# An antibody Fv against a Candidatus Omnitrophota NIL domain-containing protein

The target was a NIL domain-containing protein from unclassified Candidatus Omnitrophota, possibly just one domain of it.

Target sequence: MEKIMRLAIGLTFPGSLKDESVICYLCKKYNIDLIIIEASFSMSSGWAMLQVVGEEKEISRAFDYLISRGIKIQKMGEEPTQDK

Starting Fv, numbered sequentially along each chain: VH: DVQLQESGPSLVKPSQTLSLTCSVTGDSDNDLHWSWIRKFPGNRLEYMGYVFGSTYTVYNPSLKSRISITRDTSKNQYYLDLNSVTTEDTATYYCANYGGEYWGQGTLVTVSA VL: DIVLTQSPATLSVTPGNSVSLSCRASQSVGESLHWYQQKSHESPRLLIKAADTRESGIPSRFSGSGSGTDFTLSINSVETEDFGMYFCQQRDDYPPTFGGGTKLEIK

All structures and binding effects described here were computed, not measured.

## The heavy-chain CDRs

The first candidate changed heavy-chain Asp29 to Asn in CDR-H1 and Tyr50 to His in CDR-H2. The starting design had no reliable docked position, so neither old residue had known contacts. The predicted effect on target engagement was a reduction. This candidate also lacked a reliable position, leaving the drop unexplained, and the starting design remained the parent sequence.

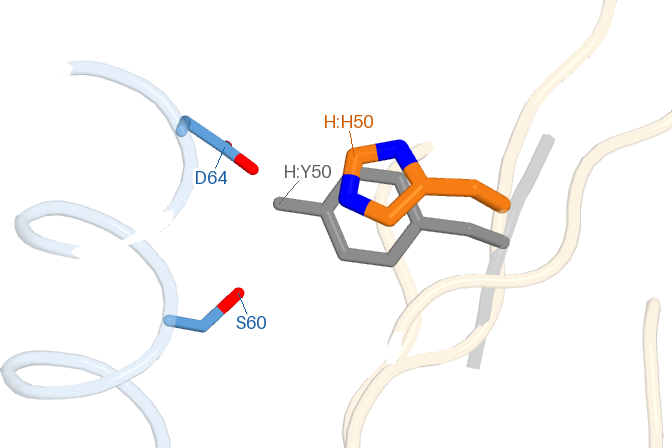
Heavy-chain Tyr50 to His is shown near target Ser60 and Asp64, with the old side chain gray, the new one orange and target residues blue. Each close-up shows one of several predicted models, with close polar atoms joined by dashes; some don't hold up in repeat predictions, and the text doesn't count them.

The next candidate changed heavy-chain His33 to Met in CDR-H1 and Tyr102 to Gln in CDR-H3, again with no known contacts beforehand. The double mutant was predicted to bind far more avidly and became the parent sequence. Met33 rested against Phe63 and Ile67 on a target helix, while Gln102 made no consistent contact. Flexible, nonpolar methionine plausibly suited that hydrophobic patch, although neither mutation was tested alone.

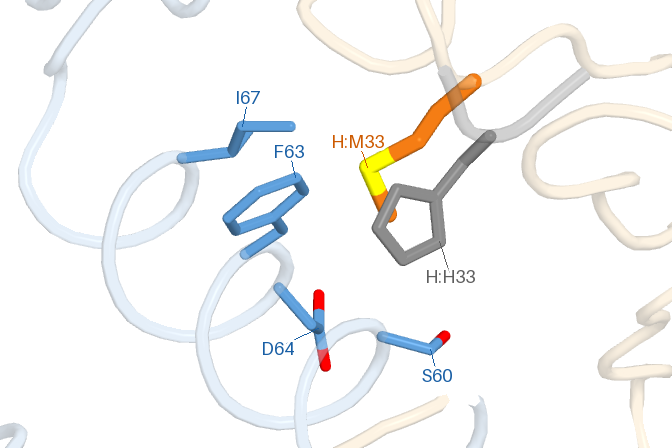
Heavy-chain His33 to Met is shown with target Ser60, Phe63, Asp64 and Ile67.

## CDR-H1 and the target strand

Heavy-chain Asn30 to Tyr was paired with Gly99 to Arg in CDR-H3. Asn30 had lain against target Lys75, joined to it by a hydrogen bond between backbones, and Gly99 had grazed target Ile67. In short, much worse binding was predicted. The model could no longer place the Fv with confidence. Both replacements added bulk, so either might have crowded the interface.

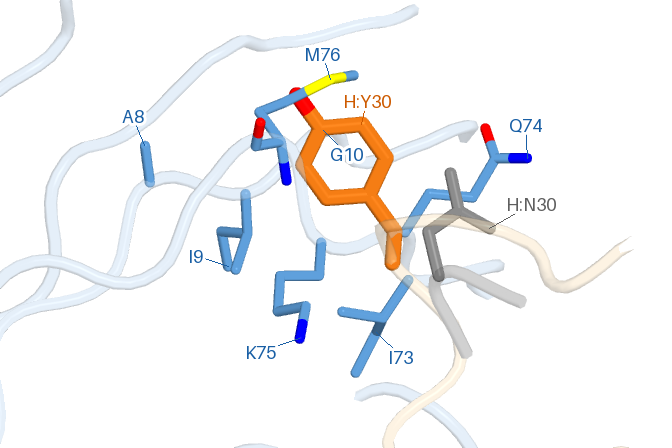
Heavy-chain Asn30 to Tyr is overlaid on the parent pose, near target Ile73, Gln74 and Lys75.

Heavy-chain Leu32, which nestled against target Phe63 and Lys75, was changed to Asp. With this mutation in place, the Fv was expected to bind less well. It docked differently, with Asp32 touching Gln74 and hydrogen-bonding to the Lys75 backbone. A carboxylate is a poor partner for a phenyl ring, which may explain the move away from Phe63.

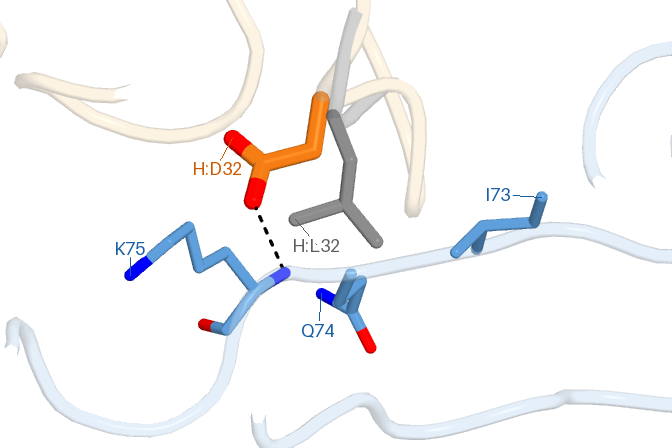
Heavy-chain Leu32 to Asp is shown with target Ile73, Gln74 and Lys75, the parent overlaid on the candidate's pose.

Heavy-chain Asp31, which only brushed target Ile73, was changed to Thr. Predicted engagement fell sharply, and no dependable pose remained. So faint an original contact did not explain so large a loss.

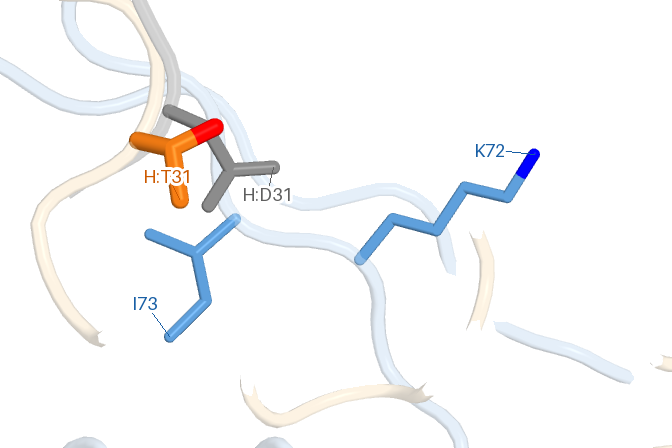
Heavy-chain Asp31 to Thr is shown beside target Lys72 and Ile73.

Another candidate changed heavy-chain Asp29 to Gly and Asp31 to Ile. Asp29 had no consistent partner, and Asp31 had only its light touch on Ile73. This mutant was expected to bind about as well as the parent sequence, which was retained. Gly29 grazed Lys75, and Ile31 made no lasting contact. Heavy-chain Ser54 gained a backbone hydrogen bond to target Glu56, while Met33 lost Ile67. Neither acidic side chain therefore seemed essential, at least in this combination.

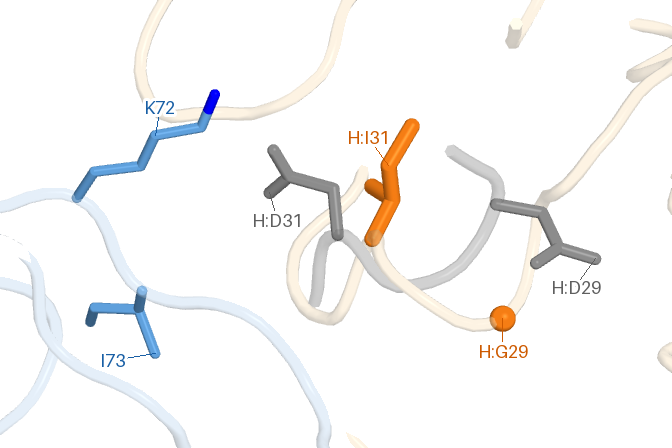
Heavy-chain Asp29 to Gly and Asp31 to Ile are shown with target Lys72 and Ile73.

## Along the target helix

In CDR-L3, light-chain Tyr94, which just reached target Asp64, was changed to Lys. The prediction, in brief, was far weaker binding. No trustworthy pose emerged, despite the chance of a charge pair with Asp64. The ring may have helped shape the binding site, but the contacts did not reveal a cause.

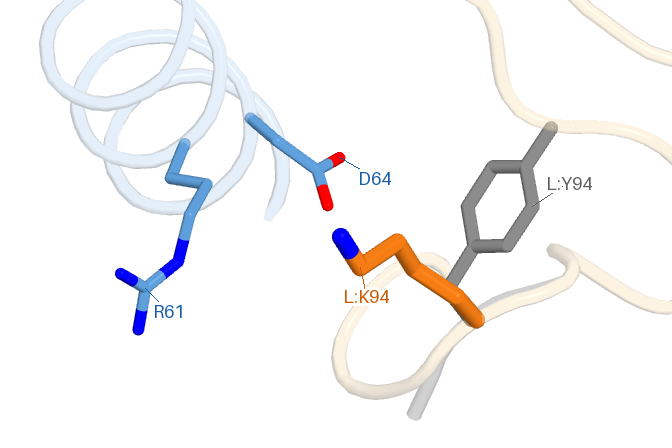
Light-chain Tyr94 to Lys is overlaid on the parent pose, near target Arg61 and Asp64.

Heavy-chain Tyr50, a hydrogen-bond partner of target Ser60, was changed to Lys. With Lys in place, predicted binding was about the same, and the mutation was not kept. Lys50 preserved the Ser60 bond and added a salt bridge to Asp64, and light-chain Ala50 met target Arg69. However, heavy-chain Tyr98 lost its hydrogen bond to Asp64, and Met33 lost Ile67. Gains and losses apparently canceled, with Asp64 merely exchanging partners.

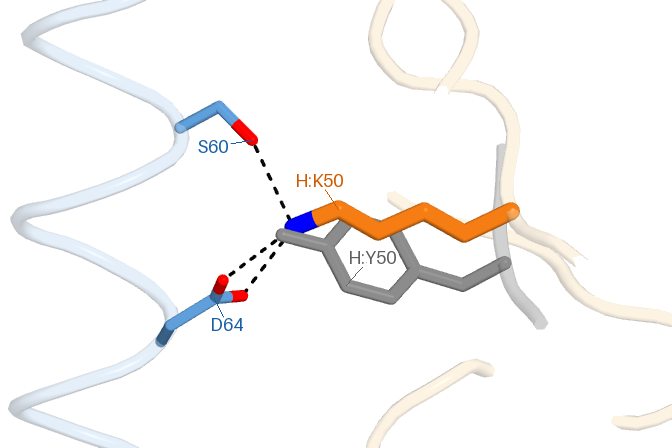
Heavy-chain Tyr50 to Lys is shown with target Ser60 and Asp64.

Heavy-chain Phe52 in CDR-H2 was changed to Trp. The phenyl ring had sat among target strand residues Met5 and Leu7 and helix residues Glu56, Ile59, Ser60 and Phe63. Modelled engagement was greatly reduced, and the Fv had no convincing docked position. This largely hydrophobic site probably had too little room for the bigger indole.

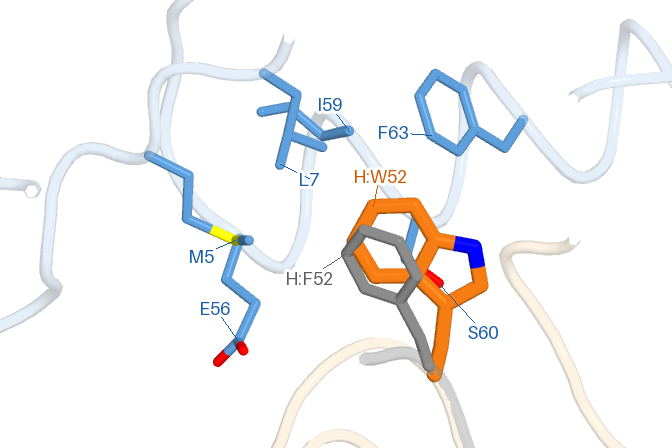
Heavy-chain Phe52 to Trp is overlaid on the parent pose, among target Met5, Leu7, Glu56, Ile59, Ser60 and Phe63.

Heavy-chain Gly99, at the fringe of target Ile67, was changed to Ser. This mutant was predicted to bind more avidly and became the parent sequence, keeping Met33 and Gln102. Ser99 still only skimmed Ile67, so contacts did not account for the gain. Serine restricts the backbone more than glycine does and may have steadied CDR-H3 without the bulk of the arginine tried earlier.

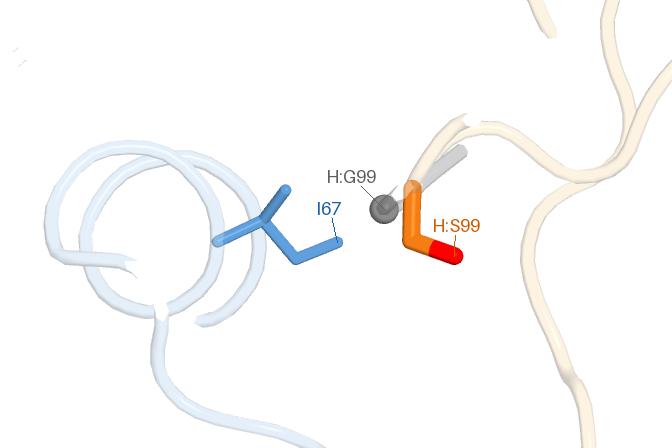
Heavy-chain Gly99 to Ser is shown beside target Ile67.

Heavy-chain Tyr56 in CDR-H2, which lay across target Glu56, Lys57 and Ser60, was changed to Phe. The computed result, in short, was much worse binding. The Fv adopted a different pose, with Phe56 against Met5, Leu7, Ile59 and Lys75. Without its hydroxyl, the ring may have preferred the hydrophobic site that Phe52 had occupied to the polar stretch of the helix.

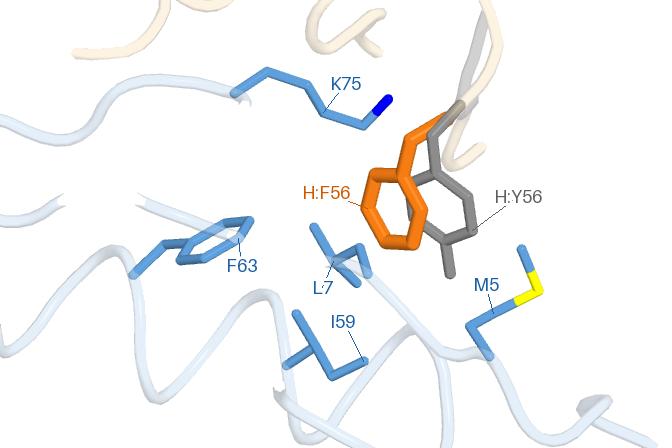
Heavy-chain Tyr56 to Phe is shown with target Met5, Leu7, Ile59, Phe63 and Lys75, the parent overlaid on the candidate's pose.

## CDR-H3 and target Asp64

Heavy-chain Tyr98 was changed to Arg. The tyrosine had hydrogen-bonded to target Asp64 while leaning on both Asp64 and Ile67. With Arg in place, the Fv was expected to bind far less well. Yet Arg98 formed a salt bridge with Asp64, hydrogen-bonded to the Ser60 side chain and backbone, and touched Ile67. Heavy-chain Tyr50 also gained packing and a hydrogen bond with Asp64, and the Ser54 backbone bonded to Glu56, although Tyr56 lost its contact there. The added polar bonds apparently could not replace the fit of a rigid ring, perhaps because burying a flexible, charged group is costly.

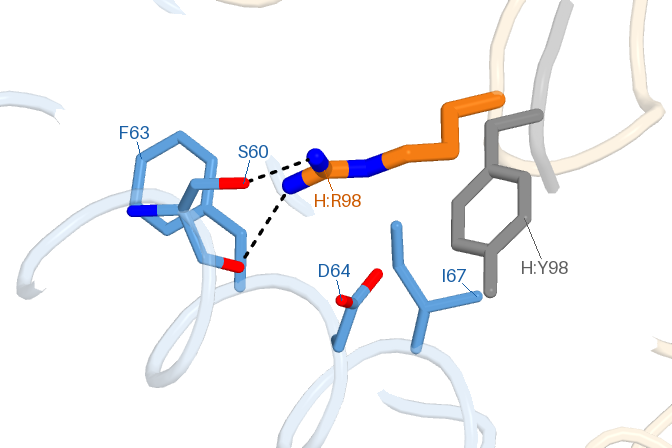
Heavy-chain Tyr98 to Arg is shown with target Ser60, Phe63, Asp64 and Ile67.

The same heavy-chain Tyr98, spanning Asp64 and Ile67, was next changed to Met. The predicted effect on engagement was a steep decline. Met98 kept Ile67 but lost Asp64. Heavy-chain Ser54 gained hydrogen bonds to target Lys3 and Glu56, while Asn30 lost its backbone bond to Lys75. Nonpolar contact alone seemed insufficient, suggesting that tyrosine served by combining a ring with a hydroxyl.

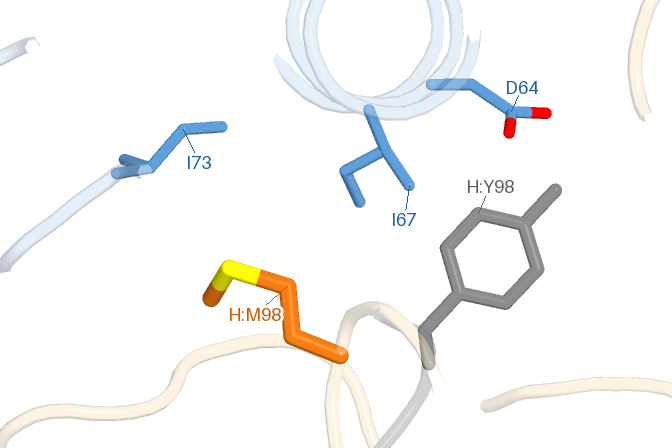
Heavy-chain Tyr98 to Met is shown with target Asp64, Ile67 and Ile73.

Heavy-chain Asp29 to Lys was then combined with Tyr98 to Arg. In this parent sequence, Asp29 grazed target Lys75, and Tyr98 held Asp64 and Ile67. The mutant was predicted to bind much less avidly. Lys29 found no stable partner, and Arg98 again bonded to Ser60 and Asp64, now without touching Ile67. Ser54 gained hydrogen bonds to Lys3 and Glu56. Since Arg98 had caused a large drop alone, it could have accounted for this one.

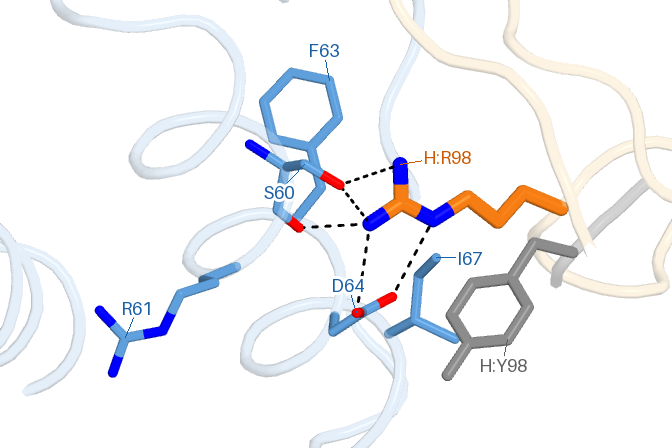
Heavy-chain Tyr98 to Arg is shown with target Ser60, Arg61, Phe63, Asp64 and Ile67.

## CDR-H1 around target Lys75

A further candidate changed heavy-chain Asp29 to Lys and Asn30 to Ser. Asp29 had brushed target Lys75, and Asn30 had paired with its backbone. Put briefly, far poorer binding was predicted, with no credible pose. A new positive charge near Lys75 may have been unfavorable, but the two mutations could not be separated.

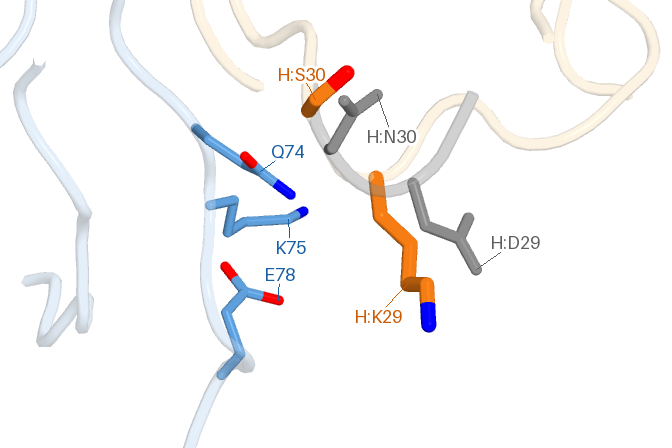
Heavy-chain Asp29 to Lys and Asn30 to Ser are shown near target Gln74, Lys75 and Glu78.

Heavy-chain Asp31 to Ile was combined with Tyr98 to Arg. Asp31 now had no regular contact, whereas Tyr98 engaged target Asp64 and Ile67. With both mutations in place, the Fv was expected to bind much more weakly, and its placement became uncertain. Ile31 had been tolerated alongside Gly29, making the loss of Tyr98 the likelier cause.

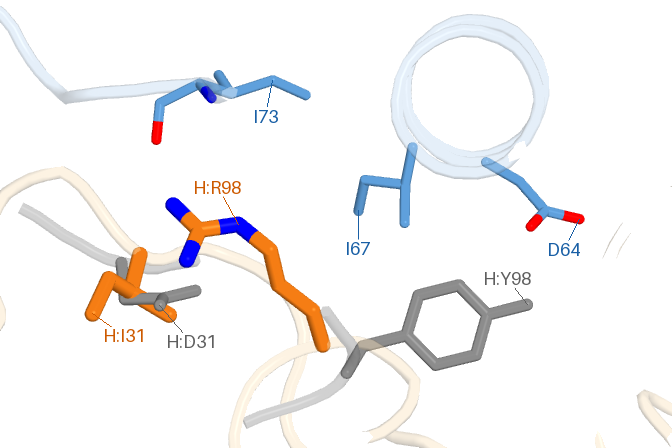
Heavy-chain Tyr98 to Arg and Asp31 to Ile are overlaid on the parent pose, near target Asp64, Ile67 and Ile73.

Heavy-chain Asn30 to Ser was paired with Leu32 to Asp. Asn30 had supplied the backbone bond to target Lys75, and Leu32 had rested on Phe63 and Lys75. Predicted engagement was comparable to that of the parent sequence, which stayed unchanged. The pose shifted, with Ser30 against Lys72 and Asp32 again touching Gln74 and bonding to the Lys75 backbone. This alternative hold on the strand may have offset the lost packing. Asp32 had fared worse alone, but both Ser30 and the inherited Ser99 distinguished this candidate from that one.

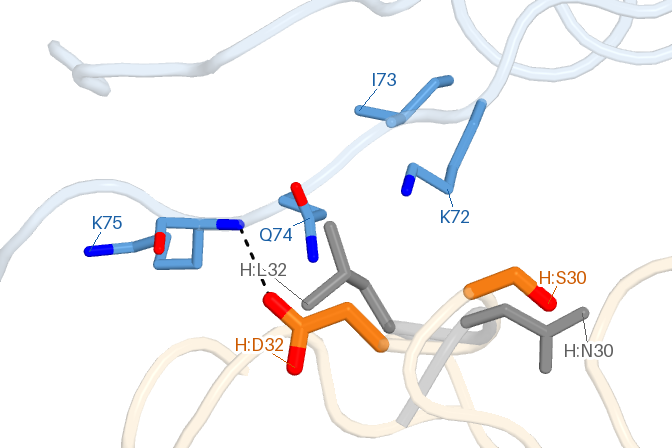
Heavy-chain Asn30 to Ser and Leu32 to Asp are shown with target Lys72, Ile73, Gln74 and Lys75, the parent overlaid on the candidate's pose.

## The whole interface

The best design carried heavy-chain His33 to Met, Gly99 to Ser and Tyr102 to Gln. It was predicted to bind far better than the starting design, with moderate confidence in the modelled interface.

Final sequence: VH: DVQLQESGPSLVKPSQTLSLTCSVTGDSDNDLMWSWIRKFPGNRLEYMGYVFGSTYTVYNPSLKSRISITRDTSKNQYYLDLNSVTTEDTATYYCANYSGEQWGQGTLVTVSA VL: DIVLTQSPATLSVTPGNSVSLSCRASQSVGESLHWYQQKSHESPRLLIKAADTRESGIPSRFSGSGSGTDFTLSINSVETEDFGMYFCQQRDDYPPTFGGGTKLEIK

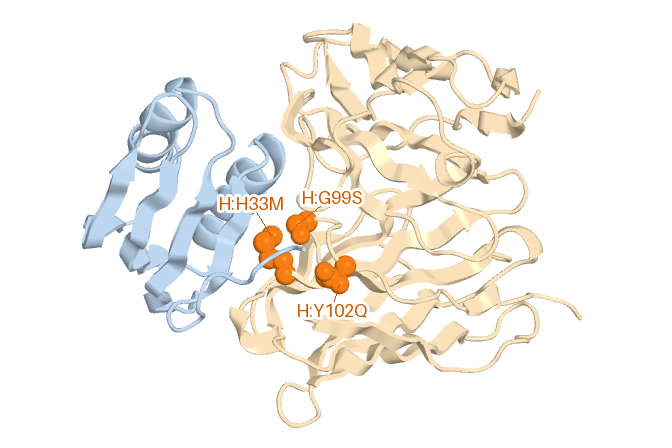
The final complex is shown with the target pale blue, the Fv pale orange and the side chains that differ from the start as orange spheres.

The predictions favored nonpolar side chains around target Phe63: heavy-chain Leu32, Met33 and Phe52, the last also reaching Met5 and Ile59. They favored tyrosine at heavy-chain 56, over Glu56, Lys57 and Ser60, and at 98, across Asp64 and Ile67. Heavy-chain 50 accepted either Tyr or Lys as a hydrogen-bond partner for Ser60, position 99 did best with a small serine, and Asn30 held the Lys75 backbone.

In the light chain, Glu31 formed a salt bridge with target Lys18, Ser32 bonded to the Ser68 backbone, and Arg91 lay against Ile67 and Ser68. Framework Lys49 met Gly70, and Thr53 met Pro14. None of these light-chain positions was varied, so their importance remained untested.

The predictions argued against enlarging heavy-chain Phe52, removing the Tyr56 hydroxyl, placing Thr at heavy-chain 31, or giving up heavy-chain Tyr98 or light-chain Tyr94. Above all, they favored keeping well-fitted aromatic rings over introducing positive charges near target Asp64, which never improved predicted binding even when a salt bridge formed.